Q: The target is an acylphosphatase from Desulfovibrionaceae. How does a binder grip a site made mostly of strands, where greasy and aromatic side chains lie among polar and charged ones?

The target sequence: MLSYTCVVEGKVTGGNFQSWVQSTAQLLGLKGWVRNVADRKAEILLQGDAAKFTAFREHLLAEAPIVDRGEITCNTIEYDKVFDVFEIRG

The starting minibinder, 87 residues long: MSARARRLLRRAERKYRRFLRARERNGNPVPGAELHVIDDDDDPIPSRPVELLEGLSAEDRRALREFERAFEEFKREYRRERAAAAQ

A: It has to cover nonpolar surface while giving partners to the polar groups it takes out of water. This binder approaches with two strands and a loop. All structures and binding effects here are computed predictions, not measurements. Each design is compared with the working design, the best so far, initially the starting sequence.

Q: Which way does affinity move on changing the binder's aspartate 40 to alanine?

A: Downward, in the prediction. Asp40, on the first strand, hydrogen-bonds to and rests against target Trp33 and Tyr79, and forms salt bridges with target Lys81 and Arg89. The variant cannot be placed confidently, but a methyl group offers none of that polar chemistry.

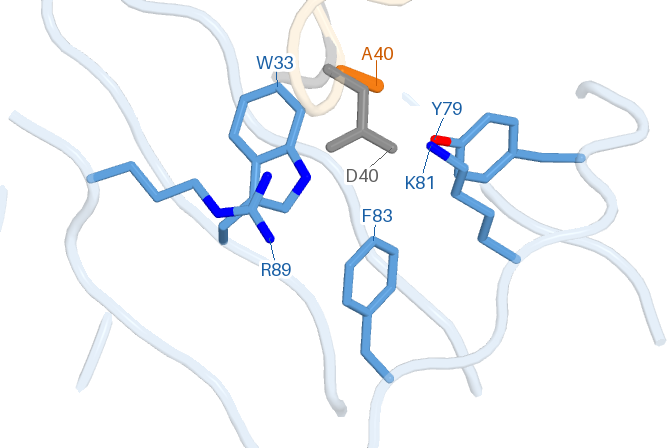
Aspartate 40 to alanine, with the old side chain gray, the new one orange, and target Trp33, Tyr79, Lys81 and Arg89 blue. These views use one predicted model apiece and draw its polar contacts as dashes; the text follows the consensus of the predictions, so the two can differ.

Q: Aspartate 40 to tryptophan: gain, loss, or wash?

A: A large predicted loss, with no reliable pose. The carboxylate is gone again, and the bulky indole probably also crowds the target's aromatic rings.

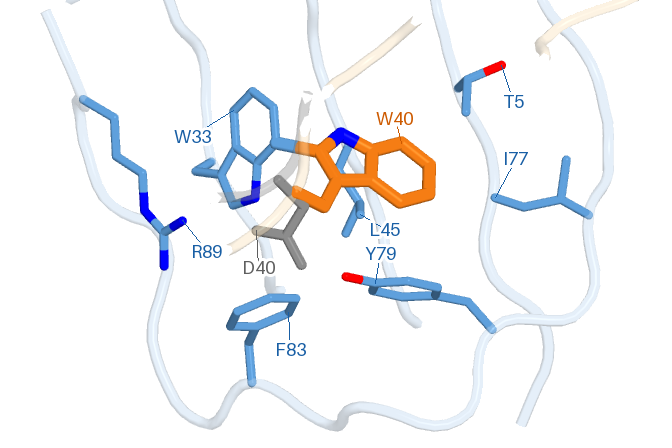
Aspartate 40 to tryptophan, with target Trp33, Tyr79, Phe83 and Arg89.

Q: Changing isoleucine 45 to valine and proline 49 to valine leaves binding about equal. True or false?

A: False; predicted binding is far worse. Ile45, on the second strand, leans on target Tyr79, and Pro49, in the following loop, on target Asn75. The new contacts are uncertain. Shorter reach at 45 or a looser backbone at 49 could be responsible.

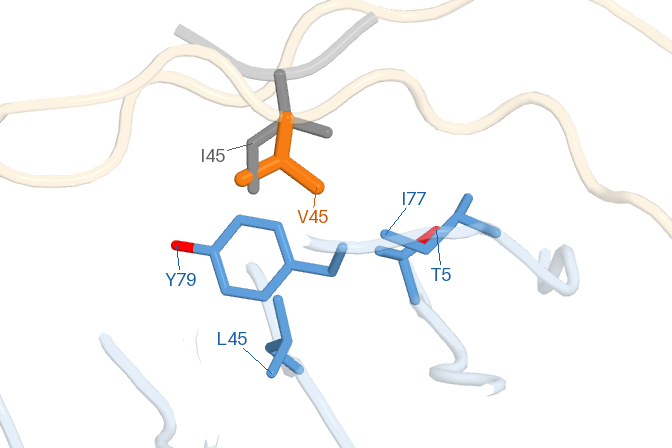
Isoleucine 45 to valine, with target Leu45, Ile77 and Tyr79.

Q: Is isoleucine 45 to tyrosine affinity-enhancing, reducing, or neutral?

A: Affinity-reducing, as modelled. No dependable structure shows where the ring goes, but a broad phenol may fit poorly where compact isoleucine meets target Tyr79.

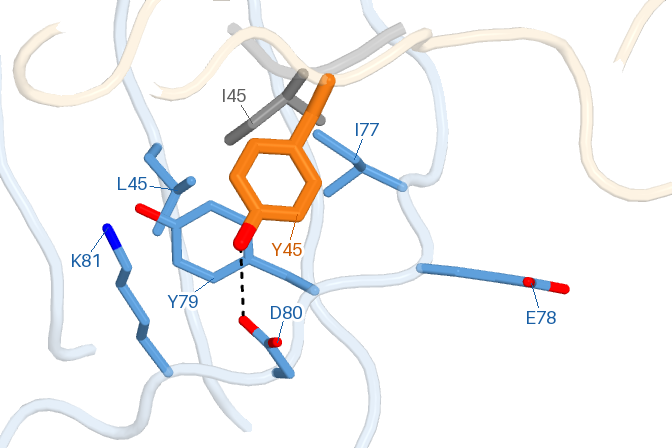
Isoleucine 45 to tyrosine, with target Ile77, Glu78 and Tyr79.

Q: How does binding shift, if at all, with valine 50 to arginine?

A: It is predicted to shift upward, so Arg50 enters the working design. In the binder's loop, Val50 touches target Thr76 and Ile77 and makes a backbone hydrogen bond with that threonine. Arginine keeps the Thr76 packing and adds a salt bridge to target Glu78. The charge pairing apparently outweighs losing the hydrogen bond, the Ile77 contact and binder Pro49's packing against target Asn75.

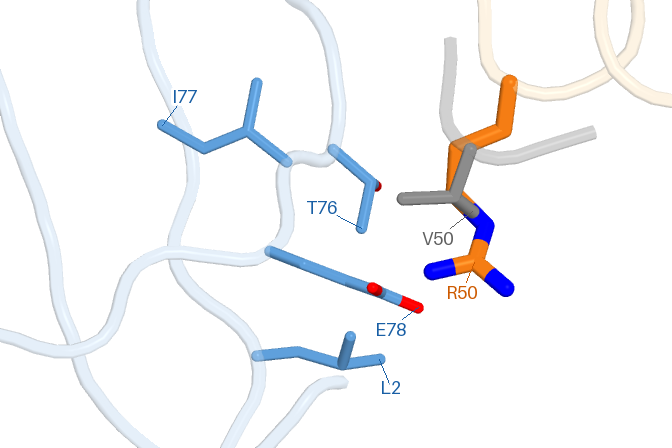
Valine 50 to arginine, with target Thr76, Ile77 and Glu78.

Q: Where does affinity go with aspartate 43 to glutamate plus isoleucine 45 to glutamine?

A: Sharply downward, by prediction. On the second strand, Asp43 hydrogen-bonds to target Tyr79, while Ile45 now lies against target Ile77 and Tyr79. The variant's pose is unresolved. Lengthening the acid could spoil its bond, and a polar amide may suit the greasy patch poorly.

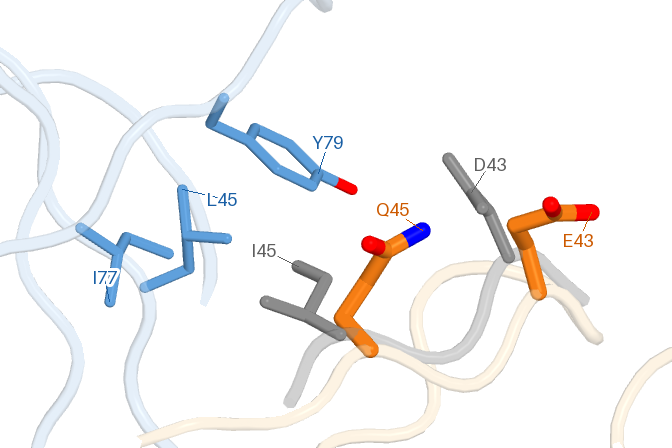
Isoleucine 45 to glutamine and aspartate 43 to glutamate, with target Leu45, Ile77 and Tyr79.

Q: Isoleucine 38 to threonine with aspartate 41 to serine: gain, loss, or wash?

A: A heavy computed loss. Ile38, on the first strand, nestles among target Thr5, Val7, Trp33 and Glu43, whereas loop residue Asp41 only grazes target Lys81 and Arg89. Lost nonpolar packing at 38 is plausible, but the substitutions come together and yield no trustworthy pose.

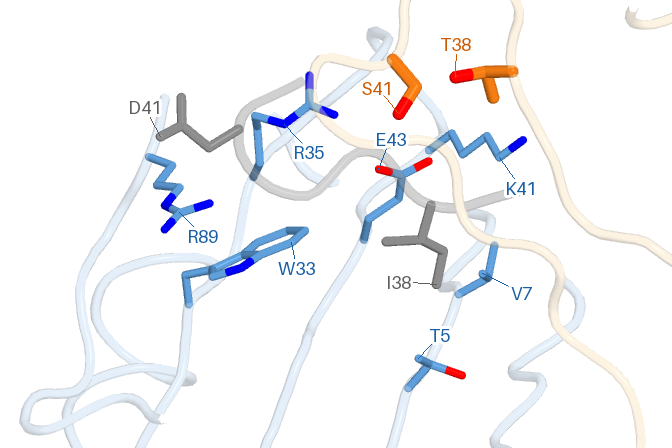
Isoleucine 38 to threonine and aspartate 41 to serine, laid onto the earlier pose, with target Thr5, Val7, Trp33 and Arg89.

Q: Histidine 36 to leucine with valine 37 to aspartate binds about as well as the working design. True or false?

A: False; it is expected to bind far worse. Both sit on the first strand, His36 against target Val7 and Thr73, Val37 just brushing target Glu43. Their replacements cannot be located confidently. Leucine may not mimic the flat ring, while aspartate favors strands less than valine and could repel that glutamate.

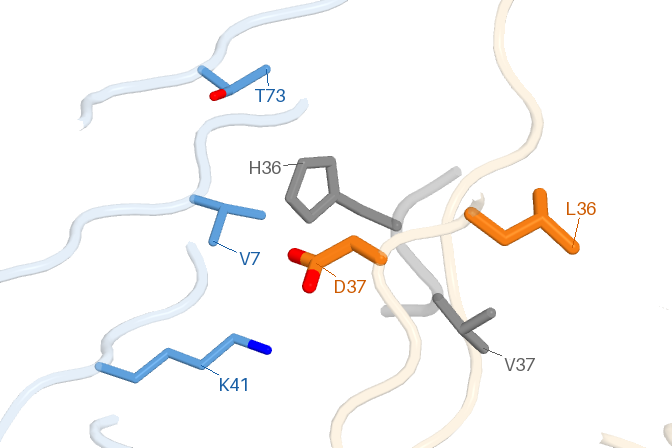
Histidine 36 to leucine and valine 37 to aspartate, laid onto the earlier pose, with target Val7, Lys41 and Thr73.

Q: How would you categorise glutamate 34 to lysine plus aspartate 39 to isoleucine?

A: Affinity-enhancing in the prediction, and both carry forward. Loop residue Glu34 has no steady partner, whereas lysine lightly touches target Glu9 and Glu71, where positive charge should be more welcome. On the first strand, position 39 keeps its backbone hydrogen bond to target Arg35 and adds one to target Glu43. Binder Asp41 also gains salt bridges with target Lys81 and Arg89. This design alone cannot divide the credit.

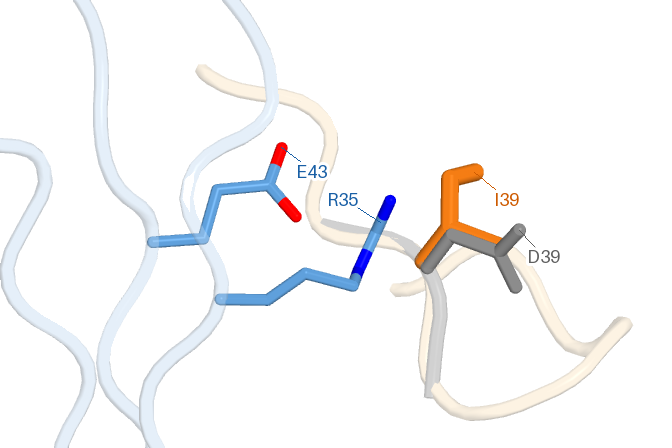
Aspartate 39 to isoleucine, with target Arg35 and Glu43.

Q: Can you tell me how binding responds to isoleucine 45 to valine with arginine 48 to glutamate?

A: Predicted binding falls steeply. Ile45 rests on target Tyr79, and loop residue Arg48 skims target Asn75 and Thr76. With no credible pose for the pair, either the shortened side chain or the reversed charge could be at fault.

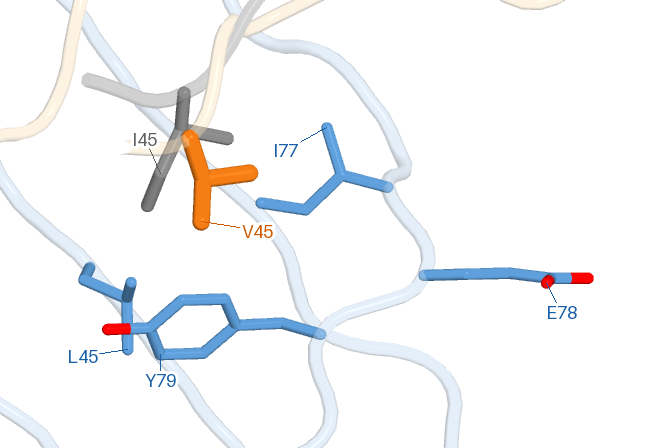
Isoleucine 45 to valine, with target Ile77, Glu78 and Tyr79.

Q: Which direction does affinity take with isoleucine 45 to methionine?

A: Far downward, as computed. Methionine retains the contact with target Tyr79 and adds target Ile77, so the contacts do not explain it. Perhaps isoleucine's stiffer, branched shape supports the strand better.

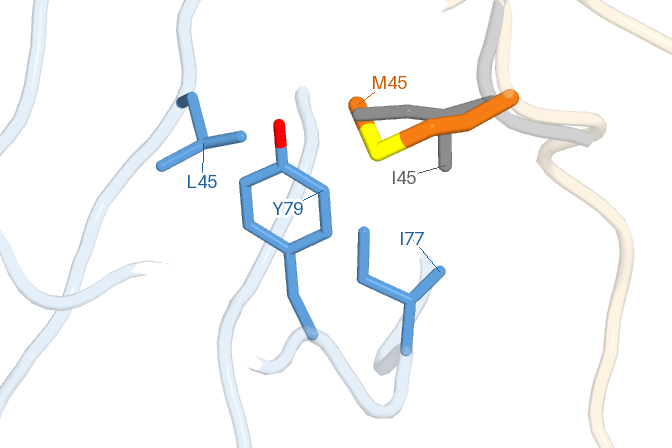
Isoleucine 45 to methionine, with target Leu45, Ile77 and Tyr79.

Q: Reverting isoleucine 39 to aspartate: gain, loss, or wash?

A: A predicted wash, and the working design keeps Ile39. The backbone bond to target Arg35 survives, but the one to target Glu43 goes, as do binder Asp41's salt bridges; binder Ile45 picks up target Ile77. The lost contacts seem to matter little on balance, suggesting that Lys34 supplies the earlier gain.

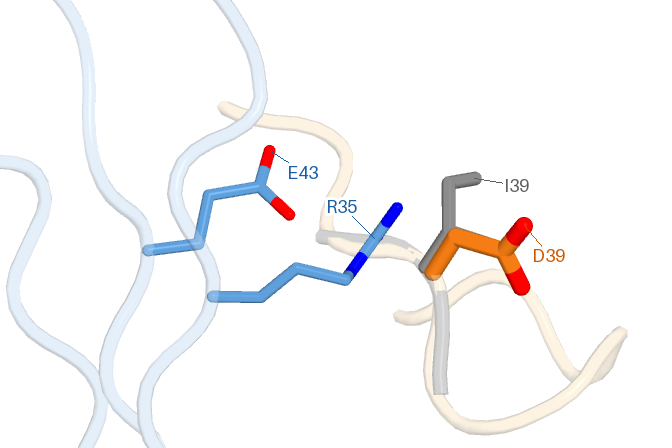
Isoleucine 39 to aspartate, with target Arg35 and Glu43.

Q: Valine 37 to tyrosine with aspartate 40 to asparagine leaves binding about the same. True or false?

A: False; modelled binding is far weaker, and the pose uncertain. Val37 scarcely reaches target Glu43, while Asp40 pairs with target Lys81 and Arg89. Asparagine can hydrogen-bond but lacks the charge, as alanine and tryptophan do. That is a likely cause, though tyrosine's bulk may contribute.

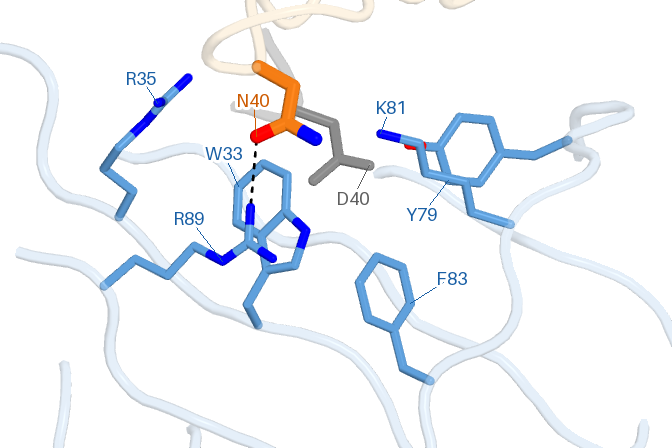
Aspartate 40 to asparagine, with target Trp33, Tyr79, Lys81 and Arg89.

Q: Is tyrosine 16 to phenylalanine plus arginine 48 to tyrosine enhancing, reducing, or neutral?

A: Enhancing, by prediction, so both join the working design. Position 16, in the first helix, has no steady target contact with either ring. Tyr48, like the arginine, only brushes target Asn75 and Thr76. The binder sheds a hydroxyl at 16 and a charge at 48, but the contacts neither explain the gain nor single out a substitution.

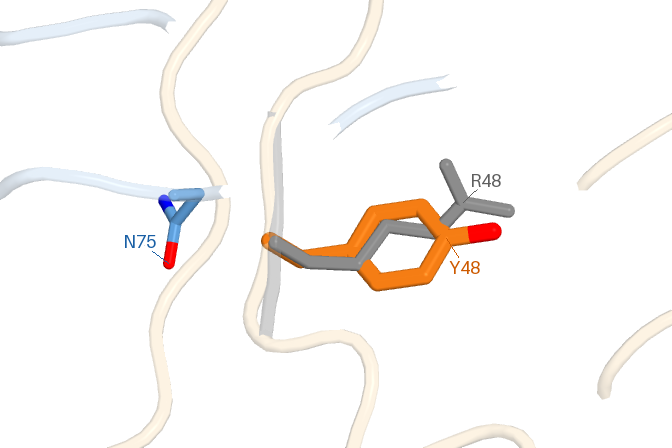
Arginine 48 to tyrosine, with target Asn75.

Q: How does binding shift, if at all, with serine 47 to asparagine?

A: It is predicted to drop a long way. Ser47, on the second strand, hydrogen-bonds to target Thr5 and Asn75 and sits against that threonine. Asparagine keeps all this and adds packing against Asn75, so no lost contact explains the drop. The larger amide may strain a close fit.

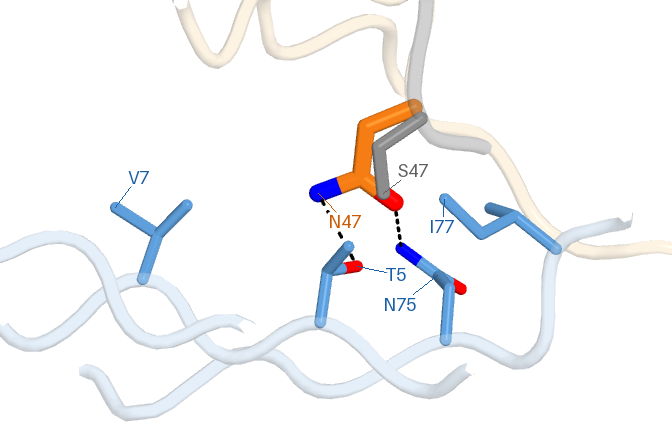
Serine 47 to asparagine, with target Thr5 and Asn75.

Q: Which way does affinity move with isoleucine 38 to tryptophan?

A: Steeply downward, in the model. Isoleucine fits among target Thr5, Val7, Trp33 and Glu43. Tryptophan has no convincing placement and is probably too large for that space.

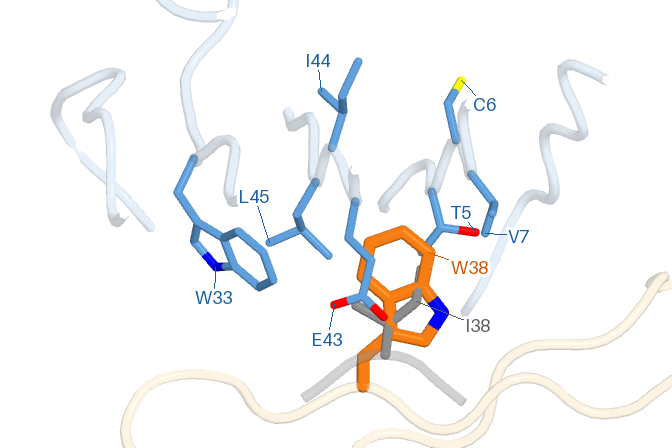
Isoleucine 38 to tryptophan, with target Thr5, Val7, Trp33 and Glu43.

Q: Proline 49 to tyrosine: gain, loss, or wash?

A: A large predicted loss, without a reliable pose. Pro49 now hardly meets target Asn75, so direct contact explains little. Proline restricts the backbone and may hold the loop in shape, which would also fit the design containing valine here.

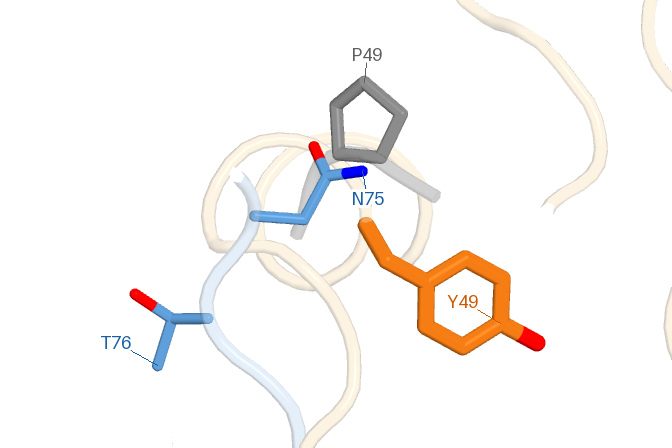
Proline 49 to tyrosine, laid onto the earlier pose, with target Asn75 and Thr76.

Q: Which design ranks best overall?

A: The one combining tyrosine 16 to phenylalanine, glutamate 34 to lysine, aspartate 39 to isoleucine, arginine 48 to tyrosine and valine 50 to arginine. It is predicted to bind far better than the start, with a confidently modelled interface.

Its sequence: MSARARRLLRRAERKFRRFLRARERNGNPVPGAKLHVIIDDDDPIPSYPRELLEGLSAEDRRALREFERAFEEFKREYRRERAAAAQ

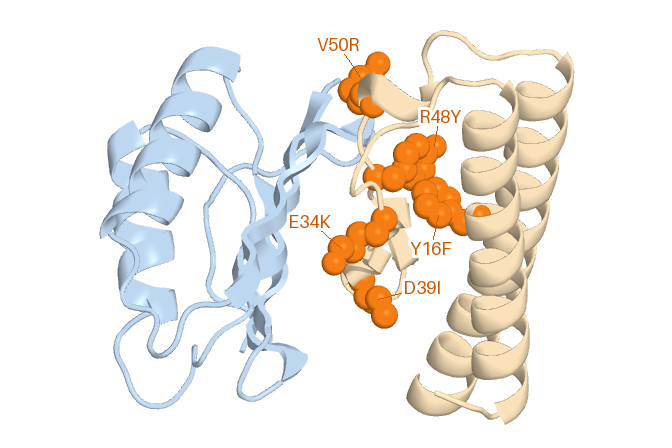
The whole final complex, with the target pale blue, the binder pale orange, and side chains that differ from the start as orange spheres.

Q: What does this target want from a binder?

A: The predictions favor closely fitting strands flanked by complementary charges. At binder position 40 they favor aspartate, hydrogen-bonded to target Trp33 and Tyr79 and paired with target Lys81 and Arg89. Isoleucine suits both 38 and 45, and a small serine suits 47. Binder His36 adds packing and Asp43 a hydrogen bond, though neither is varied alone. Position 39 binds through its backbone and accepts isoleucine or aspartate.

In the loops, the predictions favor proline at 49 and positive side chains facing acids: in the best design, Arg50 pairs with target Glu78 and Lys34 with target Glu71. Binder Phe16 and Tyr48 are favored together, for unclear reasons. The changes to avoid are removing the charge at 40, adding bulk at 38 or 47, and replacing Ile45 or Pro49. An extra contact alone does not guarantee better predicted binding.